Mutating a nanobody against a bacterial plasmid stabilization protein

The target is a plasmid stabilization protein from bacteria: MKKATFHEDAEAEMIEAAQFYEERSSGLGLSFLDAVEEAVNVICENPKAYPLLSDAIRRKIVKRFPYGVIFAVEHDRIRVVAIAHLKRRPEYWRYRLSTER

The starting nanobody, numbered sequentially along the chain, is: EVQLVESGGGVVQPGGSLRLSCAASGFLLIFGATAWYRQAAGIERELIASISLFGKTDYVDSVKGRFTISRDNSENTMYLQMNSLRAEDTGLYYCARTHSGNPDPLYWGQGTLVTVSS

Predicted starting complex, target first:
């Protein structure tokens, strides 16, 4: 099973989303992070089960939240490029593909 | 399978420094609250430093300003930098994965011994 790594901006936007939910309702930020963790775990188990958005970039929808995990399958890891709100402009994360952080 | 492995303990003189490491496997540190605990002989484990689910650090008063908790998400490793060590800092140091609102950690490491003596 490949291990997952996060682009620094994907990590930042995940934490911002969790904080947003927690401010709305106590415990909701935890629920969001749990749902993202579940999504990343199943991605790592079978990464090619999820649809391609573009060249080598795939998405898994996060349960119960309007977010998707945007990721690339690499030979030694799963690279999480974004934790993207589904209403964000498509491919706003594309600049992250050229930096290997 | 979830594992937490502490390292970096040892014997140090008062006023000295140590850096503890905690390598996590089976989960990513960015998805959970994590913490360092310590246990002196004959005393219950006590929380000394934590990183919340949202990345906020917190410390008990007895270590504030001397200890720094940090994590490296790319290496999935948490650290405890301990400076200005005192004899009362002697004990077993554990890293733990915790979750908000629950007093008991989900997972413990095996501990690393820190002895502060002349």
């Amino acid at each position: 099973m490949k291990k997952a790594t996060f682009h620094e901006d994907a990590e930042a936007e995940m934490i911002e989303a969790a904080q947003f939910y927690e401010e709305r309702s106590s415990g909701l930020g935890l629920s969001f992070l749990d749902a993202v963790e579940e999504a990343v775990n199943v991605i790592c188990e079978n990464p090619k089960a999820y649809p391609l958005l573009s060249d080598a970039i795939r998405r898994k929808i996060v349960k119960r939240f309007p977010y998707g995990v945007i990721f690339a399958v690499e030979h030694d890891r799963i690279r999480v490029v974004a934790i993207a709100h589904l209403k964000r402009r498509p491919e706003y994360w594309r600049y992250r593909l050229s930096t290997e952080r | 399978e979830v594992q937490l492995v502490e390292s970096g303990g040892g014997v140090v003189q008062p006023g000295g420094s140590l850096r503890l490491s905690c390598a996590a496997s089976g989960f990513l540190l960015i998805f959970g609250a994590t913490a360092w605990y310590r246990q002196a002989a004959g005393i219950e484990r006590e929380l000394i430093a934590s990183i919340s689910l949202f990345g906020k650090t917190d410390y008990v008063d007895s270590v504030k300003g001397r200890f720094t908790i940090s994590r490296d998400n790319s290496e999935n490793t948490m650290y405890l930098q301990m400076n200005s060590l005192r004899a009362e800092d002697t004990g077993l140091y554990y890293c733990a994965r915790t979750h908000s609102g629950n007093p008991d950690p989900l997972y413990w490491g095996q501990g690393t011994l820190v002895t502060v003596s002349s």

Nothing here is measured in an experiment; all structures and binding effects are computational predictions.

The first design carries F31R. The nanobody's Phe31, in CDR1, lies against target residues Phe6, Met14, Val36, Glu37 and Val40. For binding to the target, F31R is predicted to be strongly detrimental. No reliable bound arrangement emerges, probably because a charged arginine suits this largely hydrophobic patch poorly. The starting sequence remains the incumbent, the best design so far and the parent of the next.

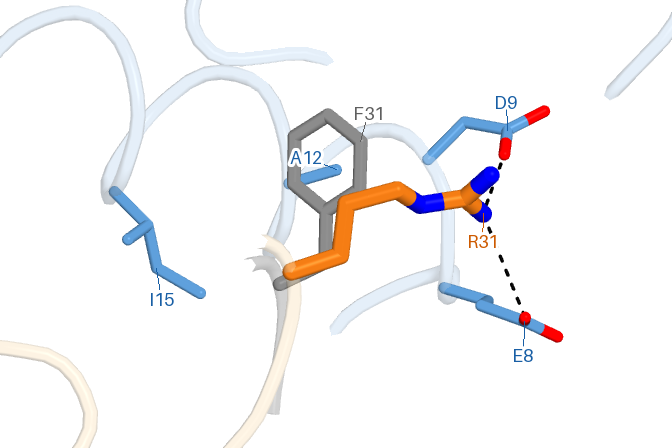
F31R near target Glu8, Asp9, Ala12 and Ile15, with the old binder overlaid on the new pose, the old side chain gray, the new one orange and target residues blue. Throughout, dashed lines are the polar contacts of just the one model drawn; the description keeps to bonds found in a majority of the models.

The next design combines L28A and F31L. The binder's Leu28 touches target Phe6, which it shares with binder Phe31. The predicted change in binding is a large decrease. The complex is too uncertain to read contacts from. Shrinking both side chains may remove hydrophobic packing, though their effects cannot be separated here.

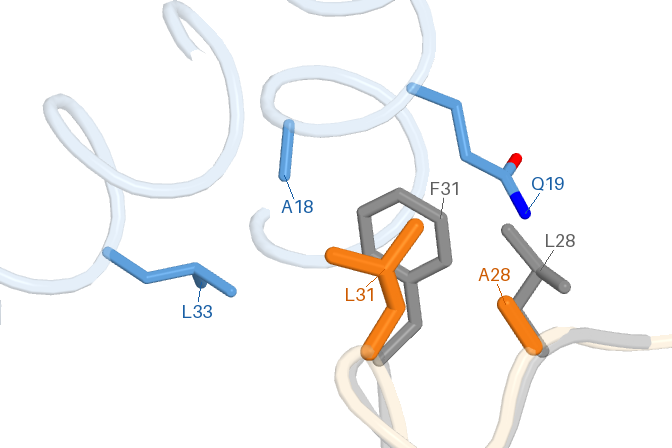
L28A and F31L with target Ala18, Gln19 and Leu33, the old binder overlaid on the new pose.

F31M puts a flexible, nonpolar chain in place of the ring that meets target Phe6 and Met14. Here the mutation sharply lowers predicted binding. The nanobody has no dependable placement, which suggests that being hydrophobic is not enough at this position.

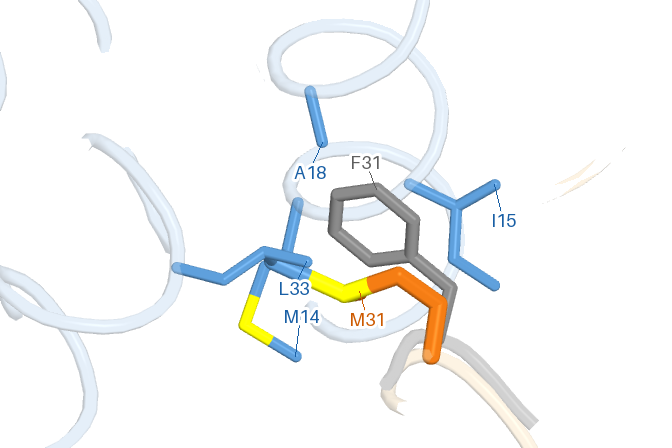
An overlay for F31M, showing target Met14, Ile15, Ala18 and Leu33.

In CDR3, H99K and G101T replace a histidine and a glycine, neither of which keeps a steady hold on the target. For binding, the pair is predicted to be beneficial. The binder's Lys99 still has no regular partner, but its Thr101 now rests on target Leu30. Threonine offers packing surface that glycine lacks, which could explain the gain, although neither mutation is tested alone. Both pass into the new incumbent.

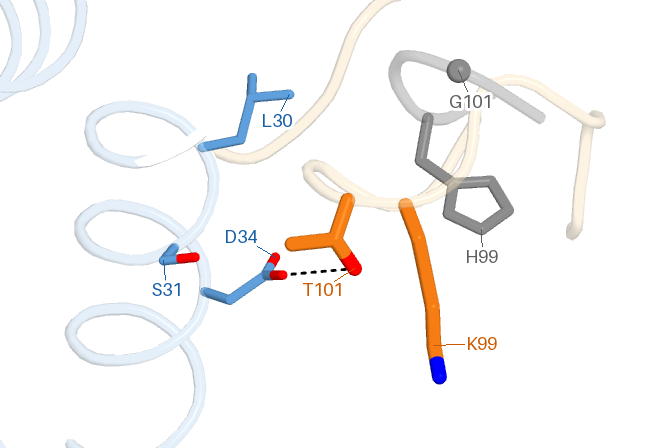
An overlay for H99K and G101T, showing target Leu30, Ser31 and Asp34.

F31Y comes together with S100T. In the incumbent, Phe31 contacts target Phe6, Met14, Val36 and Glu37, while Ser100 touches target Leu30 and hydrogen bonds to target Asp34. Computed binding shows a steep decrease, and the new contacts cannot be trusted. Tyrosine's hydroxyl may be costly to bury, or threonine's extra methyl may disturb CDR3.

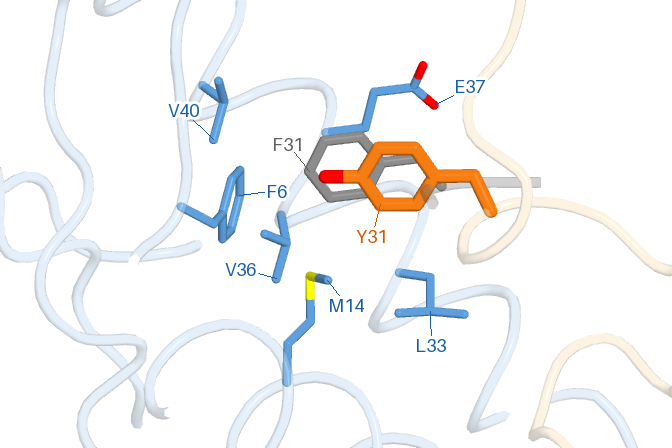
F31Y among target Phe6, Met14, Leu33, Val36, Glu37 and Val40.

I30N changes the binder's Ile30, which sits against target Glu11 and Met14. Here I30N greatly lowers modelled binding, leaving no well-defined complex. Asparagine is similar in size but polar, so the likely loss is nonpolar contact with the methionine and the carbon stem of the glutamate.

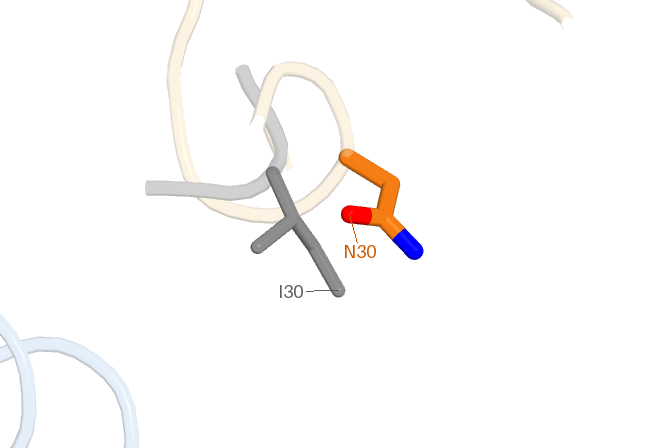
An overlay for I30N, with no target residue near enough to draw.

I30H and F31K alter two adjacent CDR1 residues that both touch target Met14. For binding to the target, the combination is expected to be highly detrimental. The prediction offers no convincing way for the proteins to meet, plausibly because two hydrophobic side chains have become a polar one and a charged one.

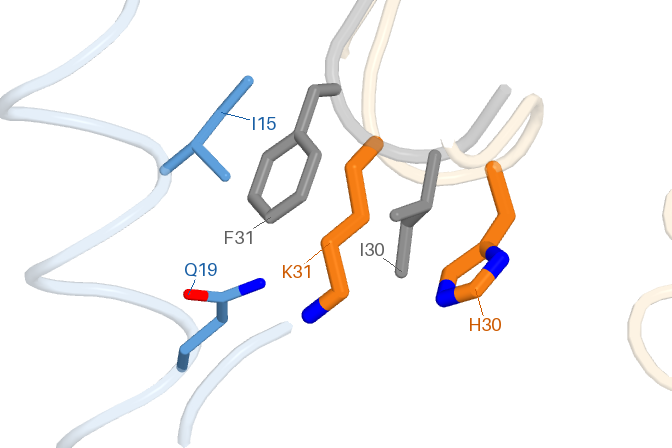
An overlay for I30H and F31K, showing target Ile15 and Gln19.

F31K alone keeps the binder's Ile30 and replaces only the ring lying between target Phe6, Met14, Val36 and Glu37. The predicted effect on binding is a large decrease, again without a reliable structure. The lysine is thus sufficient for a loss. As with arginine, burying a charge is a likely cost.

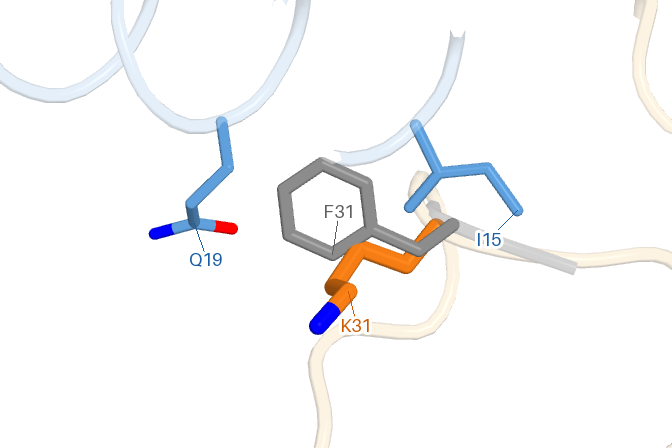
An overlay for F31K, showing target Ile15 and Gln19.

L28T and S100P change one binder residue that touches target Phe6 and another that meets target Leu30 and Asp34. Here the pair lowers predicted binding by a wide margin, and the bound geometry is unclear. Threonine has less hydrophobic reach than leucine, while proline removes serine's hydroxyl and constrains the loop. Either could be responsible.

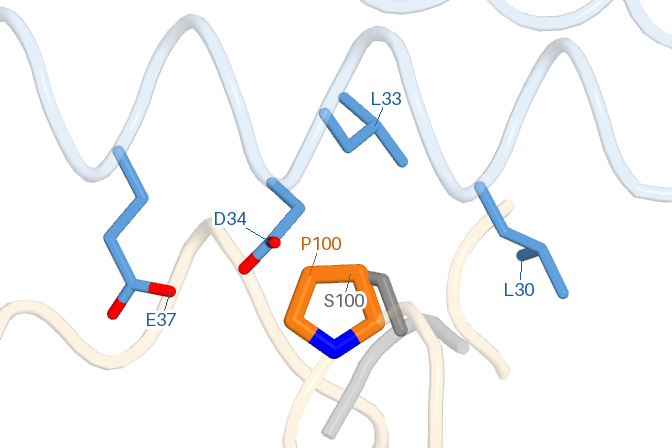
S100P beside target Leu30, Leu33, Asp34 and Glu37.

L53V shortens the binder's Leu53, a CDR2 residue in contact with target Leu30 and Leu33. For binding to the target, L53V is predicted to be beneficial. Val53 retains only the contact with target Leu33, so added contacts do not explain the gain. A compact side chain with fewer conformations may simply fit the helix more easily. The incumbent now carries L53V along with H99K and G101T.

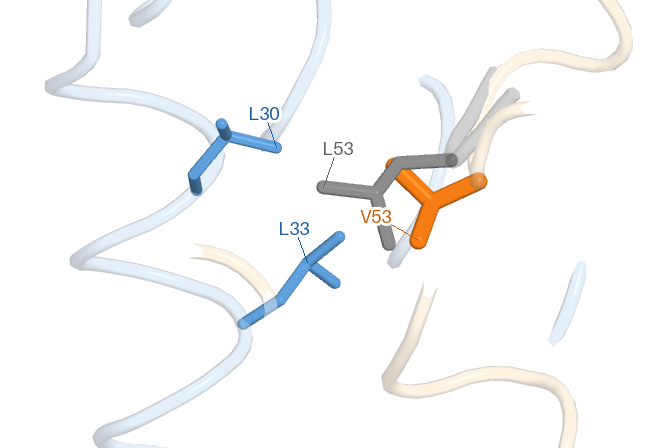
L53V beside target Leu30 and Leu33.

F31M returns on this background, where the binder's Phe31 still meets target Phe6, Met14, Val36 and Glu37. The computed result is a large decrease in binding. Once more no trustworthy complex forms, consistent with a patch that prefers a flat, rigid ring to a flexible chain.

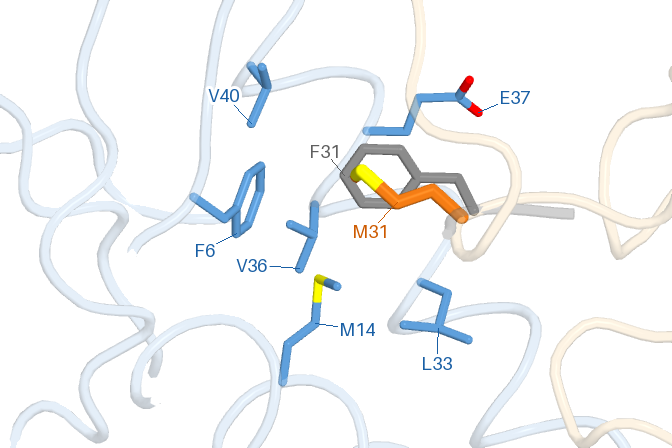
F31M among target Phe6, Met14, Leu33, Val36, Glu37 and Val40.

F31W and F54W enlarge two binder rings: Phe31, on the patch around target Phe6 and Met14, and Phe54 in CDR2, which lies along target Ala18, Gln19, Glu22 and Leu30. Here the two mutations markedly lower predicted binding. Trp31 trades target Val36 for Val40, and Trp54 adds target Gly29. The binder's Ile30 reaches target Ile15 and its Val53 regains target Leu30, but its framework residue Asn73 loses a hydrogen bond to target Glu11. The bulkier rings may shift the interface so that it touches more but fits less well, though neither can be singled out.

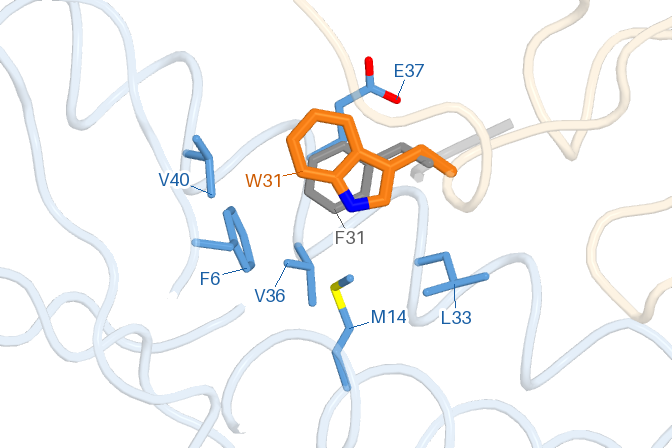
F31W among target Phe6, Met14, Leu33, Val36, Glu37 and Val40.

L106K replaces a CDR3 leucine that has no lasting contact with the target. For binding, this mutation is modelled as beneficial. Lys106 has no steady partner either, although the binder's Phe31 picks up target Val40 again. The contacts offer no direct explanation; a change in loop shape or longer-range attraction to the target's acidic residues is possible. L106K joins the incumbent.

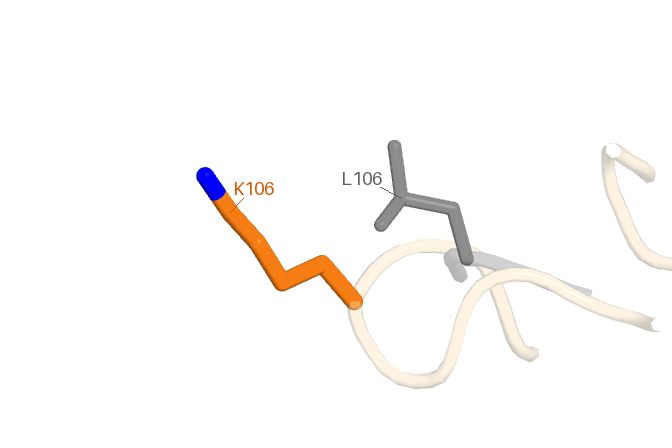
An overlay for L106K, with no target residue near enough to draw.

L28F puts a ring in place of the binder's Leu28, which now touches target Ala4 and Phe6 on a strand. The predicted change in binding is a decrease. Phe28 keeps target Ala4 but swaps Phe6 for Val40, which the binder's Phe31 gives up. In CDR3, Lys99 gains a salt bridge to target Glu37, and Ser100 recovers its contact with target Leu30 and its hydrogen bond to Asp34. These additions apparently fail to offset the rearranged CDR1 packing, and the incumbent keeps leucine.

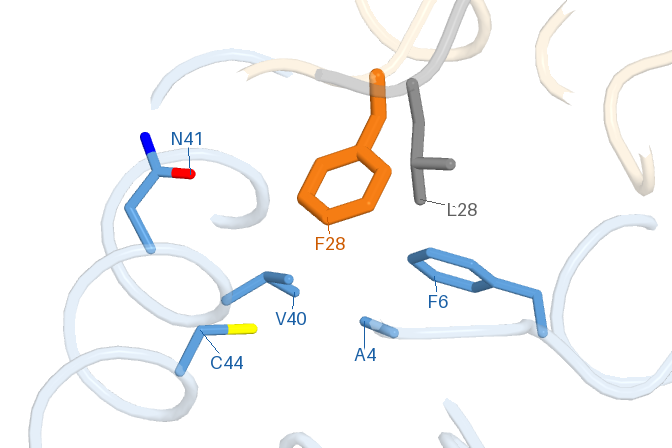
L28F with target Ala4, Phe6, Val40, Asn41 and Cys44.

F31L now appears by itself, replacing the ring that spans target Phe6, Met14, Val36, Glu37 and Val40. For binding to the target, F31L is predicted to be severely detrimental. Leu31 reaches only target Met14. The binder's Ile30 also loses target Phe6, and its Asn73 lets go of target Glu11, although its Phe54 gains target Leu30. Leucine seems unable to fill the space of the ring, loosening the neighboring contacts too.

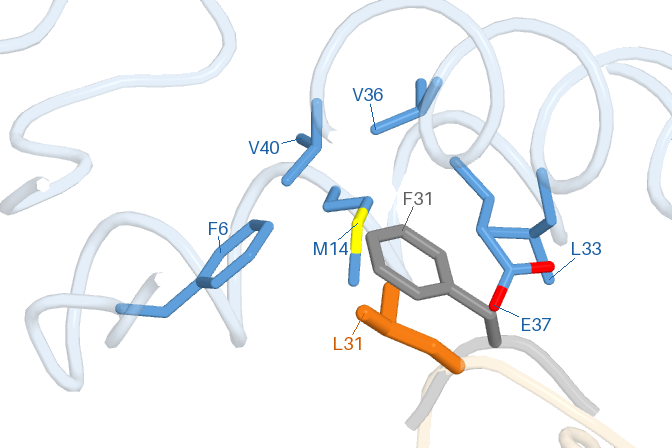
F31L among target Phe6, Met14, Leu33, Val36, Glu37 and Val40.

F31H offers the same target patch a smaller, polar ring in place of phenylalanine. Expected binding shows a large decrease, with no clear bound position. A flat ring alone appears insufficient, perhaps because histidine's nitrogens need hydrogen bond partners that this mostly nonpolar surface supplies poorly.

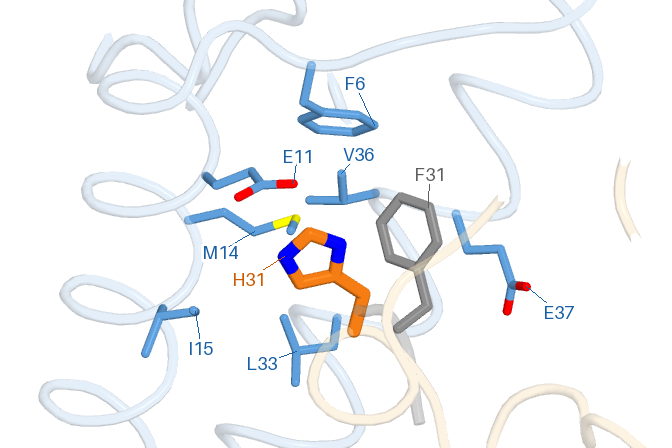
F31H with target Phe6, Glu11, Met14, Ile15, Leu33, Val36 and Glu37.

F54L replaces the CDR2 ring that covers target Ala18, Gln19 and Glu22. Here F54L substantially lowers predicted binding. Leu54 holds on to target Gln19 alone, suggesting that a broad ring is needed to bridge these neighboring turns of the helix. The incumbent keeps Phe54.

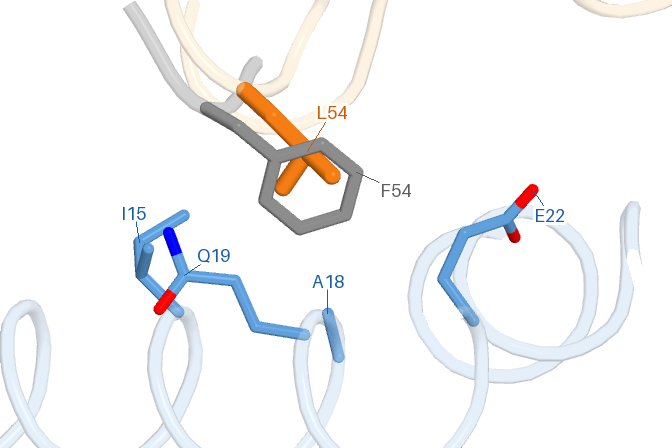
F54L beside target Ile15, Ala18, Gln19 and Glu22.

The best design overall carries L53V, H99K, G101T and L106K. It is predicted to bind far better than the starting nanobody, with moderate confidence in the modelled interface.

Its sequence is: EVQLVESGGGVVQPGGSLRLSCAASGFLLIFGATAWYRQAAGIERELIASISVFGKTDYVDSVKGRFTISRDNSENTMYLQMNSLRAEDTGLYYCARTKSTNPDPKYWGQGTLVTVSS

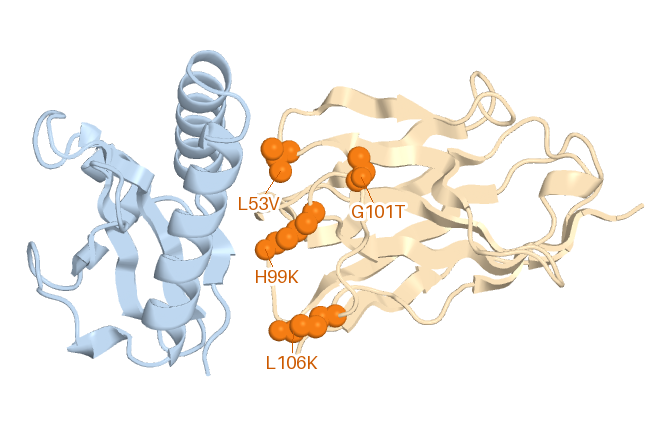
The whole final complex, with the target pale blue, the binder pale orange and the side chains that differ from the start as orange spheres.

Against this target, the predictions favor a hydrophobic CDR1 built around Phe31, whose ring fits among target Phe6, Met14, Val36, Glu37 and Val40. Arginine, lysine, histidine, methionine and leucine each fare far worse there, as do tyrosine and tryptophan, though those two appear only alongside other mutations. Next to it, the binder does better with Ile30 than with polar asparagine against target Phe6, Glu11 and Met14, and better with Leu28 than with bulky phenylalanine against target Ala4 and Phe6.

In CDR2, they favor a compact Val53 on target Leu33 and an aromatic Phe54 across target Ala18, Gln19 and Glu22. Polar links flank this core: binder Asn73 hydrogen bonds to target Glu11, and binder Arg97 forms a salt bridge with target Glu37, although neither is tested by mutation. CDR3 positions that begin without steady contacts leave room for gains, with Lys99 and Thr101 favored as a pair and Lys106 on its own. Above all, the predictions favor keeping charge and polarity out of the CDR1 core and leaving the rings at binder positions 31 and 54 at their present size.